Researcher: How does an antibody grip a mostly helical surface crowded with arginine and lysine, with nonpolar patches between the charges? The target is a DUF3606 domain-containing protein from Mesorhizobium atlanticum.

Target: MTEPGEGSSHGRIDDKQLVILLKQKTGISDAQARRLIKAVGRDRPSLLREARIIRARAQTSMSGRM

Starting Fv: VH: QVQLVQSGAEVKKPGASVKVSCKASGYISDLDIFHWVRQAPGQGLEWMGRILWGTSFPKYAPRLQDRVTMTRDTSTSTVYMELSSLRSEDTAVYYCASEFDPDLYWGQGTTVTVSS VL: DVVMTQSPLSLPVTLGQPASISCKSSQSLHKSDIVSSLNWFQQRPGQSPRRLIYQISNRAPGVPDRFSGSGSGTDFTLKISRVEAEDVGVYYCLQTLQERYLFGQGTRLEIK

The two are predicted to dock like this:
């Protein structure tokens, strides 16, 4: 991947990079990341915040509390 | 698989607010998206906004963003849409819809009438 | 401002004949974009809308295979290969682009 400067991107390249960012930073799956981008849009701070909430809710659900 | 049941019809005066509820039955994923869509008499469909079930993250249509609020209550499996500063042109049937592709389910609609 | 334009607005069709509805967007849609999608909806008289097609060409569950969607860029088409009596209603395209959801103005399909 060429690094021509921050913020340089194409739409499809941005979406792939957003999926990678979410997976690396928050540990959500590929499918979750793609779904979240559809729901939230492409704003990185919003995506990271929402992904952390989803991850925390999954951990609580796995504790057996339903 | 998901069934959506909306609150009953409302009659409001200009300047008031209305809050429509949409109760979901069945399992709801944190990644389910709930939309609100309205239809004025004899007119087409207008998307109002949506909310992500798991986080309450909302997105609103720009024309309505200063007047609409969408919320949800996990304990009752209910989403809400509140529209403030009502005008006669807000008279419409208001629908909720739940989306988790390939599935999209609709509520039965709620008629809101705004008249003096 | 993104605009969705449907044509025709009124579509009288003879039973058993094909029908075609066009939807044009003022902005281009890329099929591989996660946040971009083109859907088709049907609303029968007195009923809630029903999704027919999602992501340009995928039929929603329970939708007969006489319905098909196609298109790319700014131009999209819904086709009904053989119109049946229950197909009467209003058809809407819906585009998601840049986190906006925009319906076309609708096409009224009726049997002549």
């Amino acid at each position: 991947m060429t690094e021509p400067g921050e913020g340089s991107s194409h739409g499809r390249i941005d979406d792939k990079q957003l999926v990678i960012l979410l997976k690396q930073k928050t540990g959500i799956s590929d499918a979750q990341a793609r779904r979240l981008i559809k729901a939230v849009g492409r704003d990185r701070p919003s995506l990271l915040r929402e992904a952390r909430i989803i991850r925390a809710r999954a951990q609580t659900s796995m504790s057996g509390r339903m | 698989q998901v069934q959506l049941v909306q609150s009953g019809a409302e009659v409001k005066k200009p300047g008031a607010s209305v809050k429509v509820s949409c109760k979901a039955s069945g399992y709801i994923s944190d990644l389910d998206i709930f939309h609100w869509v309205r239809q004025a008499p004899g007119q087409g469909l207008e998307w109002m906004g949506r909310i992500l079930w798991g986080t309450s993250f909302p997105k609103y249509a720009p024309r309505l963003q200063d007047r609409v609020t969408m919320t949800r209550d996990t304990s009752t499996s209910t989403v809400y849409m509140e529209l403030s500063s009502l005008r006669s042109e807000d008279t419409a049937v208001y629908y909720c819809a739940s989306e988790f592709d390939p599935d999209l389910y609709w509520g039965q609609g709620t008629t809101v009438t705004v008249s003096s | 401002d993104v605009v969705m334009t449907q044509s025709p607005l009124s579509l009288p069709v003879t039973l058993g004949q094909p029908a075609s509805i066009s939807c044009k967007s003022s902005q281009s849609l890329h099929k591989s974009d996660i946040v971009s999608s083109l859907n088709w909806f049907q609303q029968r008289p007195g009923q809630s809308p029903r999704r027919l097609i999602y992501q340009i060409s995928n039929r929603a569950p329970g939708v007969p295979d006489r319905f098909s969607g196609s298109g790319s860029g700014t131009d999209f088409t819904l086709k009904i290969s053989r119109v049946e009596a229950e197909d009467v209603g209003v058809y809407y395209c819906l585009q998601t682009l840049q986190e906006r959801y925009l319906f076309g103005q609708g096409t009224r399909l009726e049997i002549k």

Modeller: All structures and binding effects here are computed, with no experimental measurement behind them. HC and LC mark the binder's heavy and light chains, each numbered sequentially; residues without a prefix are the target's.

Researcher: What comes of isoleucine in place of HC Leu52, which rests on Ala39, and tyrosine in place of LC Val35, which touches Ile37, Gly41 and Arg42?

Modeller: The design ranks far worse than the start, with no reliable binding pose. Tyrosine may crowd that loop, though either replacement could be responsible.

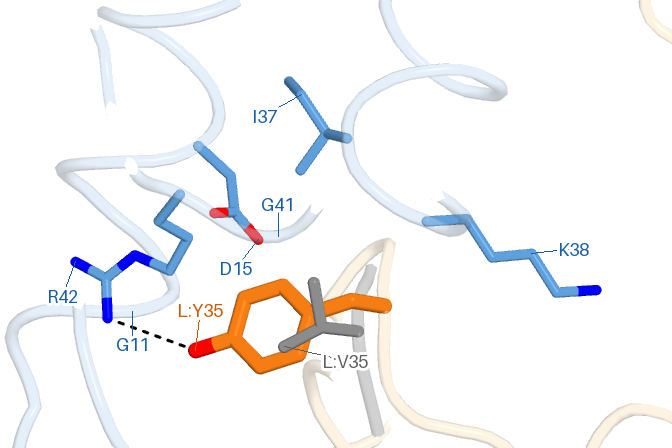
Tyrosine in place of LC Val35 near Ile37, Gly41 and Arg42, with the old side chain gray, the new orange and target residues blue. Here and below, any dashes link polar atoms that lie close in one sampled model; the text follows the consensus of the predictions, so the two can differ.

Researcher: HC Phe100 lies against Arg35. LC Ile34 touches Asp15, Arg34, Ile37 and Lys38, and its backbone hydrogen-bonds to Asp15. What about valine and threonine, respectively?

Modeller: They are predicted to weaken binding greatly, leaving the pose uncertain. Both are smaller, so lost packing is plausible.

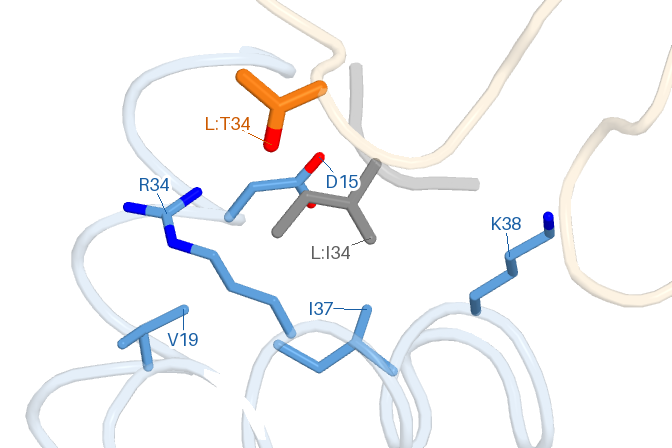
Threonine in place of LC Ile34, overlaid on the earlier pose near Asp15, Arg34, Ile37 and Lys38.

Researcher: Consider serine in place of HC Thr55, which hydrogen-bonds to Glu50 and packs against it, Ile53 and Ile54. Add glycine in place of LC Ser32, a hydrogen-bond partner of Arg12.

Modeller: This ranks worse. Serine keeps the hydrogen bond but loses the packing, glycine only grazes Arg12, and HC Asp30 stops packing against Arg57. Threonine's methyl and the LC serine's hydroxyl may both contribute.

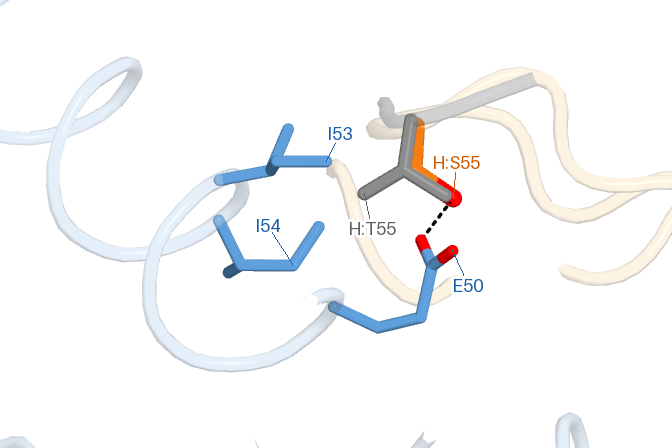
Serine in place of HC Thr55, with Glu50, Ile53 and Ile54.

Researcher: HC Phe57 covers Val40, Ser46 and Glu50, while LC Asp33 forms a salt bridge with Arg42 but sits near the like-charged Asp15. Suppose they become valine and asparagine?

Modeller: The pair is predicted to be very harmful, and no dependable pose emerges. Any relief from repulsion may be outweighed by losing the salt bridge or the ring.

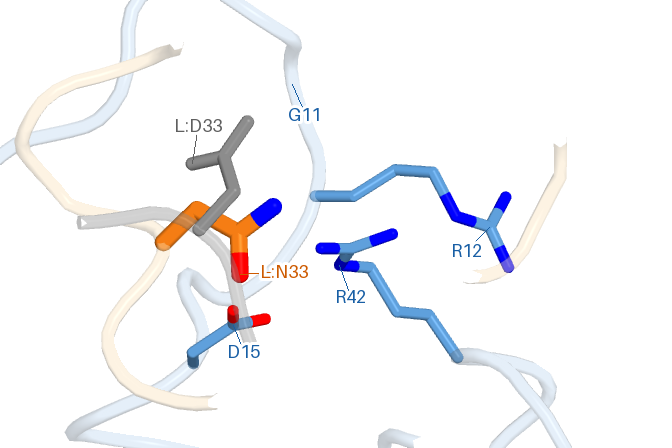
Asparagine in place of LC Asp33, with Arg12, Asp15 and Arg42.

Researcher: And tryptophan in place of HC Ile33, which touches Arg35 and Ala39, with glutamate in place of HC Asp101, which pairs with Lys38?

Modeller: That design ranks far worse and has no trustworthy pose. The charge is retained, so bulk or altered reach is the likelier problem.

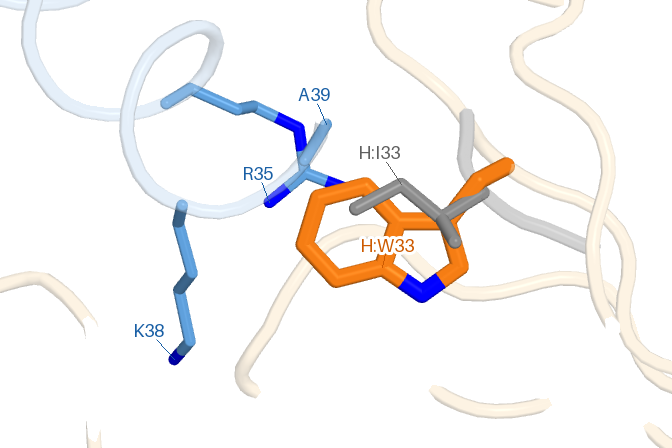
Tryptophan in place of HC Ile33, with Arg35, Lys38 and Ala39.

Researcher: What if tyrosine replaces both HC Asp101, opposite Lys38, and LC Ser32, opposite Arg12?

Modeller: Predicted binding weakens sharply, and the pose is unresolved. A salt bridge is forfeited, and the rings may not fit these polar positions.

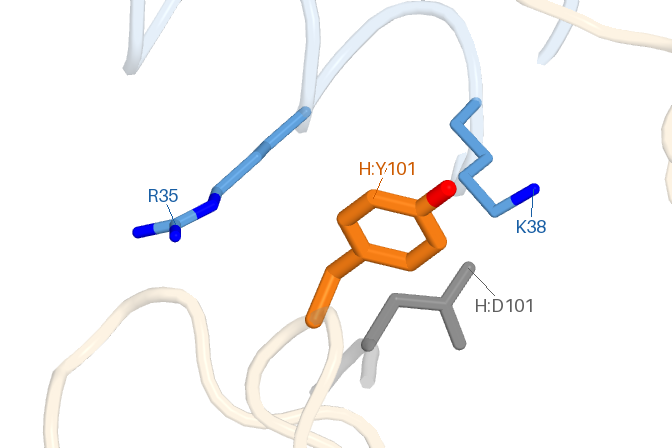
Tyrosine in place of HC Asp101, with Arg35 and Lys38.

Researcher: The backbone of HC Gly54 hydrogen-bonds to Arg57. How does serine do there, with isoleucine in place of HC Phe100 against Arg35?

Modeller: It ranks far worse, without a credible pose. The loop may need glycine's backbone freedom, or Arg35 may favor a flat ring.

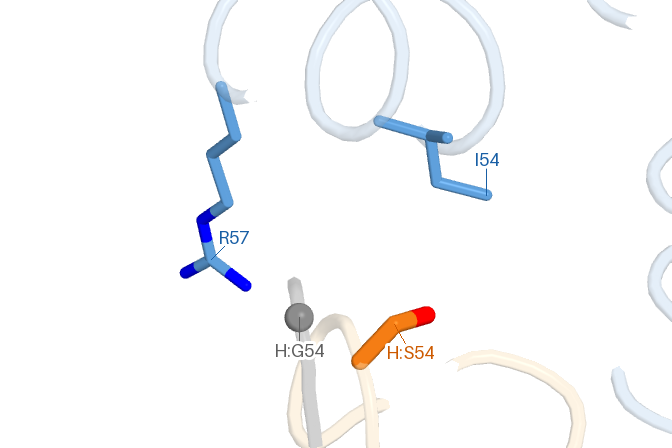
Serine in place of HC Gly54, with Ile54 and Arg57.

Researcher: Take lysine in place of LC Asp33, beside Arg42 and Asp15, and arginine in place of LC Ile34, beside Asp15, Arg34, Ile37 and Lys38.

Modeller: These are predicted to be very harmful, and the complex cannot be placed reliably. Asp15 could attract them, but the surrounding positive charges probably dominate.

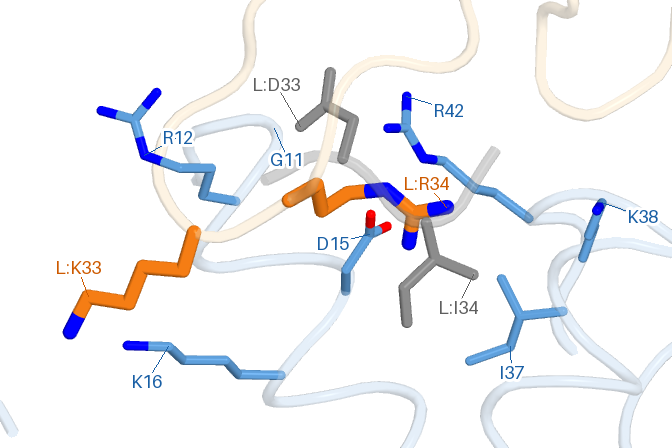
Lysine and arginine in place of LC Asp33 and Ile34, overlaid on the earlier pose near Asp15, Lys38 and Arg42.

Researcher: HC Leu31 touches Gln32, Arg35 and Ile54, with a backbone hydrogen bond to Arg35. What about proline there, and leucine in place of Arg35's other neighbor, HC Phe100?

Modeller: The design ranks worse. Proline adds contact with Leu36 but lacks the hydrogen bond, and leucine makes no lasting contact. HC Asp101 trades its Lys38 salt bridge for packing against Arg35, while HC Arg50 and HC Thr55 lose packing against Ala39 and Ile54, respectively. The disturbance seems to spread across the heavy-chain loops.

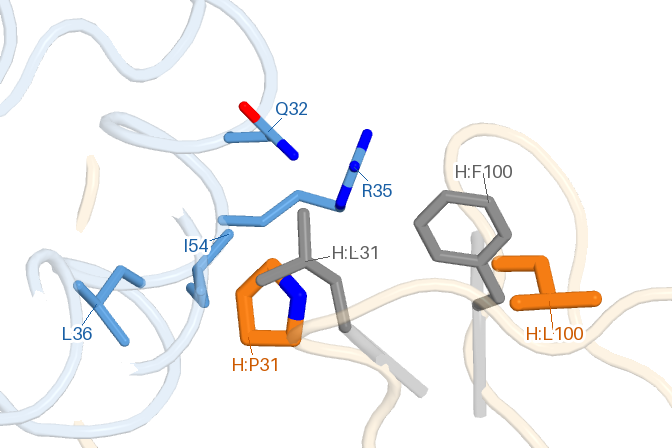
Proline and leucine in place of HC Leu31 and Phe100, with Gln32, Arg35, Leu36 and Ile54.

Researcher: How about glutamine in place of LC Asp33, Arg42's partner, and tryptophan in place of LC Ile34, between Asp15 and Lys38?

Modeller: They are predicted to weaken binding, with the pose in doubt. Glutamine cannot form the salt bridge, and tryptophan may fit isoleucine's space poorly.

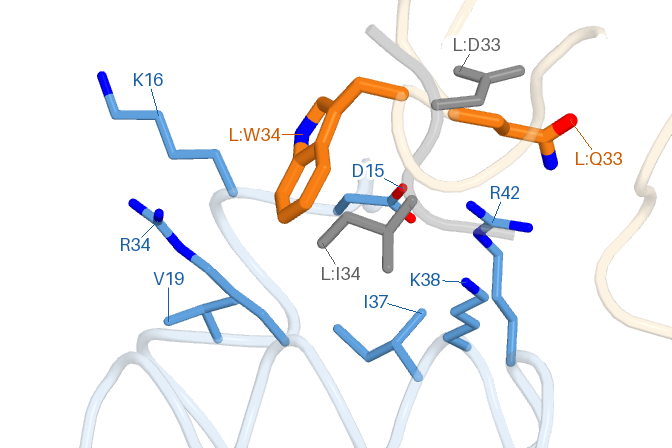
Glutamine and tryptophan in place of LC Asp33 and Ile34, with Asp15, Ile37, Lys38 and Arg42.

Researcher: Suppose valine replaces HC Leu52 over Ala39, and methionine replaces LC Ile34 beside Ile37?

Modeller: This ranks far worse and yields no convincing pose. Both stay nonpolar, which suggests that exact shape matters at one or both positions.

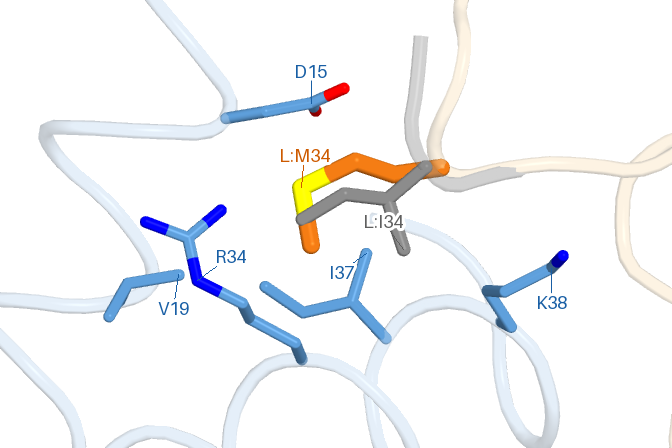
Methionine in place of LC Ile34, with Asp15, Arg34, Ile37 and Lys38.

Researcher: What of tyrosine in place of HC Phe100, against Arg35, and serine in place of LC Tyr101, which only brushes Lys38?

Modeller: The pair is predicted to be helpful, and this design becomes the running best. Tyrosine still lies against Arg35, serine has no persistent contact, and HC Arg50 gains a hydrogen bond to the Lys38 backbone. Keeping a ring while trimming nearby bulk may let the loops settle, but neither replacement can be credited alone.

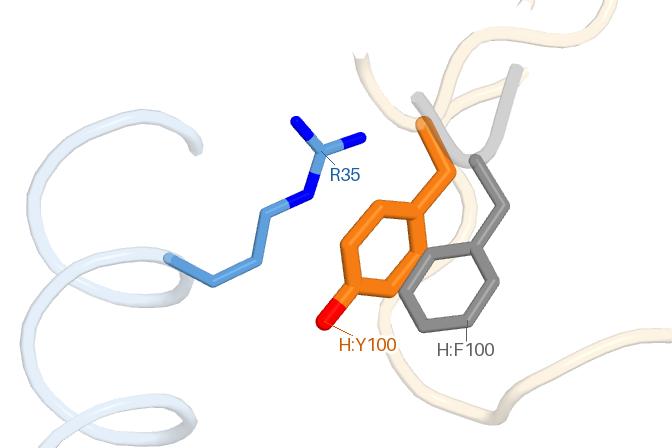
Tyrosine in place of HC Phe100, with Arg35.

Researcher: With those carried forward, what about histidine in place of HC Leu52, on Ala39, and glutamine in place of HC Gly54, bonded to Arg57?

Modeller: Against the running best, it ranks far worse, with no well-defined pose. As before, this loop may depend on leucine's shape or glycine's flexibility.

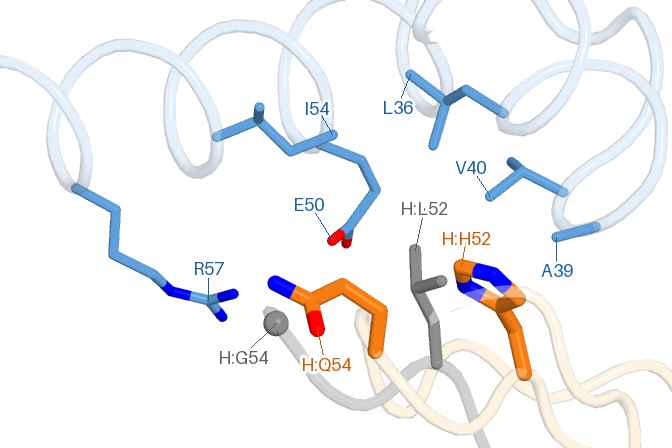
Histidine and glutamine in place of HC Leu52 and Gly54, with Ala39, Glu50, Ile54 and Arg57.

Researcher: HC Asp30 packs and forms a salt bridge with Arg57. What about tyrosine there, with arginine in place of LC Ile34 near Arg34 and Lys38?

Modeller: Binding is predicted to weaken greatly, and the pose is unreliable. Removing an acid and adding a base both seem ill-suited to this positive surface.

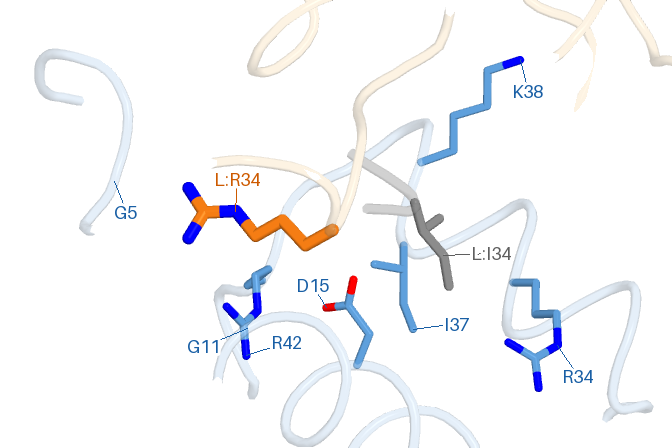
Arginine in place of LC Ile34, with Asp15, Arg34, Lys38 and Arg42.

Researcher: And tyrosine in place of HC Leu52, facing Ala39, with asparagine in place of LC Asp33, facing Arg42?

Modeller: The design ranks far worse, with no secure pose. A misfitting ring or the missing charge could explain it.

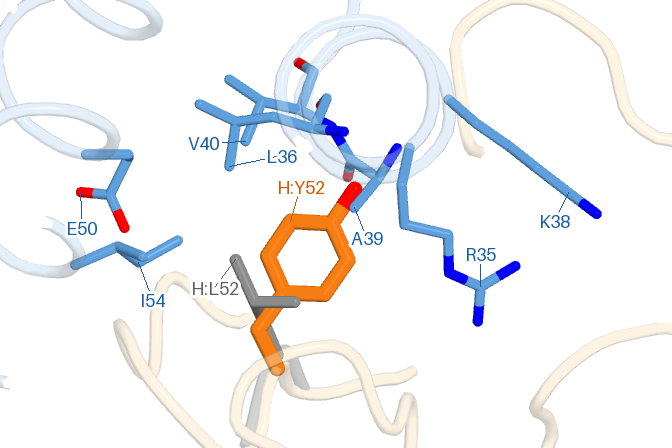
Tyrosine in place of HC Leu52, overlaid on the earlier pose near Ala39, Val40 and Glu50.

Researcher: Neither LC Leu29 nor LC Gln98 touches the target consistently. What happens with isoleucine and glutamate, respectively?

Modeller: They are predicted to strengthen binding greatly, giving a new running best. Glutamate packs against Gly41 and Arg42, hydrogen-bonds to the Arg42 backbone and forms a salt bridge with its side chain. HC Glu99 also gains a salt bridge with Arg35. Better charge matching is the likely reason, although isoleucine, still out of contact, could help shape its loop.

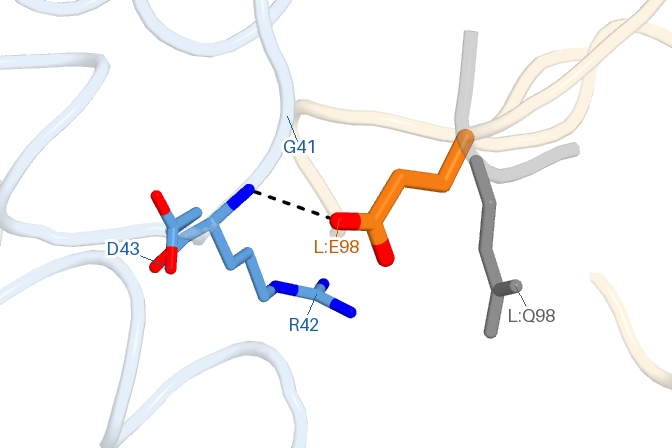
Glutamate in place of LC Gln98, with Gly41, Arg42 and Asp43.

Researcher: Which design is best overall?

Modeller: That one, carrying HC Tyr100 and LC Ile29, Glu98 and Ser101. It ranks far better than the start, and its predicted interface is confident.

Final Fv: VH: QVQLVQSGAEVKKPGASVKVSCKASGYISDLDIFHWVRQAPGQGLEWMGRILWGTSFPKYAPRLQDRVTMTRDTSTSTVYMELSSLRSEDTAVYYCASEYDPDLYWGQGTTVTVSS VL: DVVMTQSPLSLPVTLGQPASISCKSSQSIHKSDIVSSLNWFQQRPGQSPRRLIYQISNRAPGVPDRFSGSGSGTDFTLKISRVEAEDVGVYYCLQTLEERSLFGQGTRLEIK

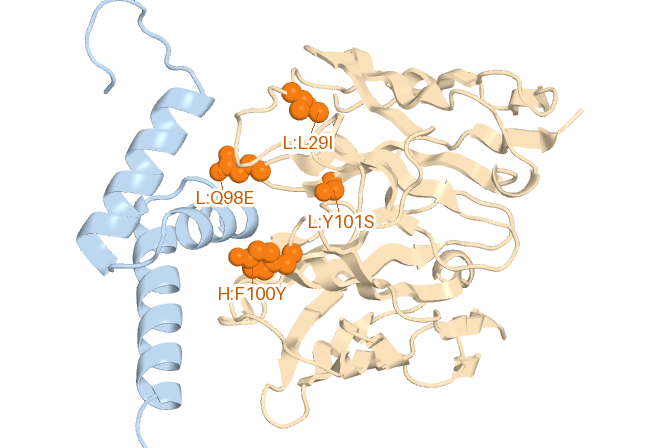
The final complex, with the target pale blue, the binder pale orange and side chains differing from the start as orange spheres.

Researcher: What does this target want from a binder?

Modeller: The predictions favor acids facing its basic residues: HC Asp30 at Arg57, HC Glu99 at Arg35 and Lys38, HC Asp101 at Lys38, and LC Asp33 and Glu98 at Arg42. They favor aromatic rings at HC 100 against Arg35 and HC 57 over Val40, and closely fitting aliphatic side chains at HC 31, 33 and 52 and LC 34 and 35. HC Gly54, HC Thr55 and LC Ser32 supply hydrogen bonds from small residues.

Because the replacements come in pairs, each preference is an inference. Still, the predictions argue against removing those acids, adding positive charge at LC 33 or 34, or reshaping the nonpolar contacts, even conservatively.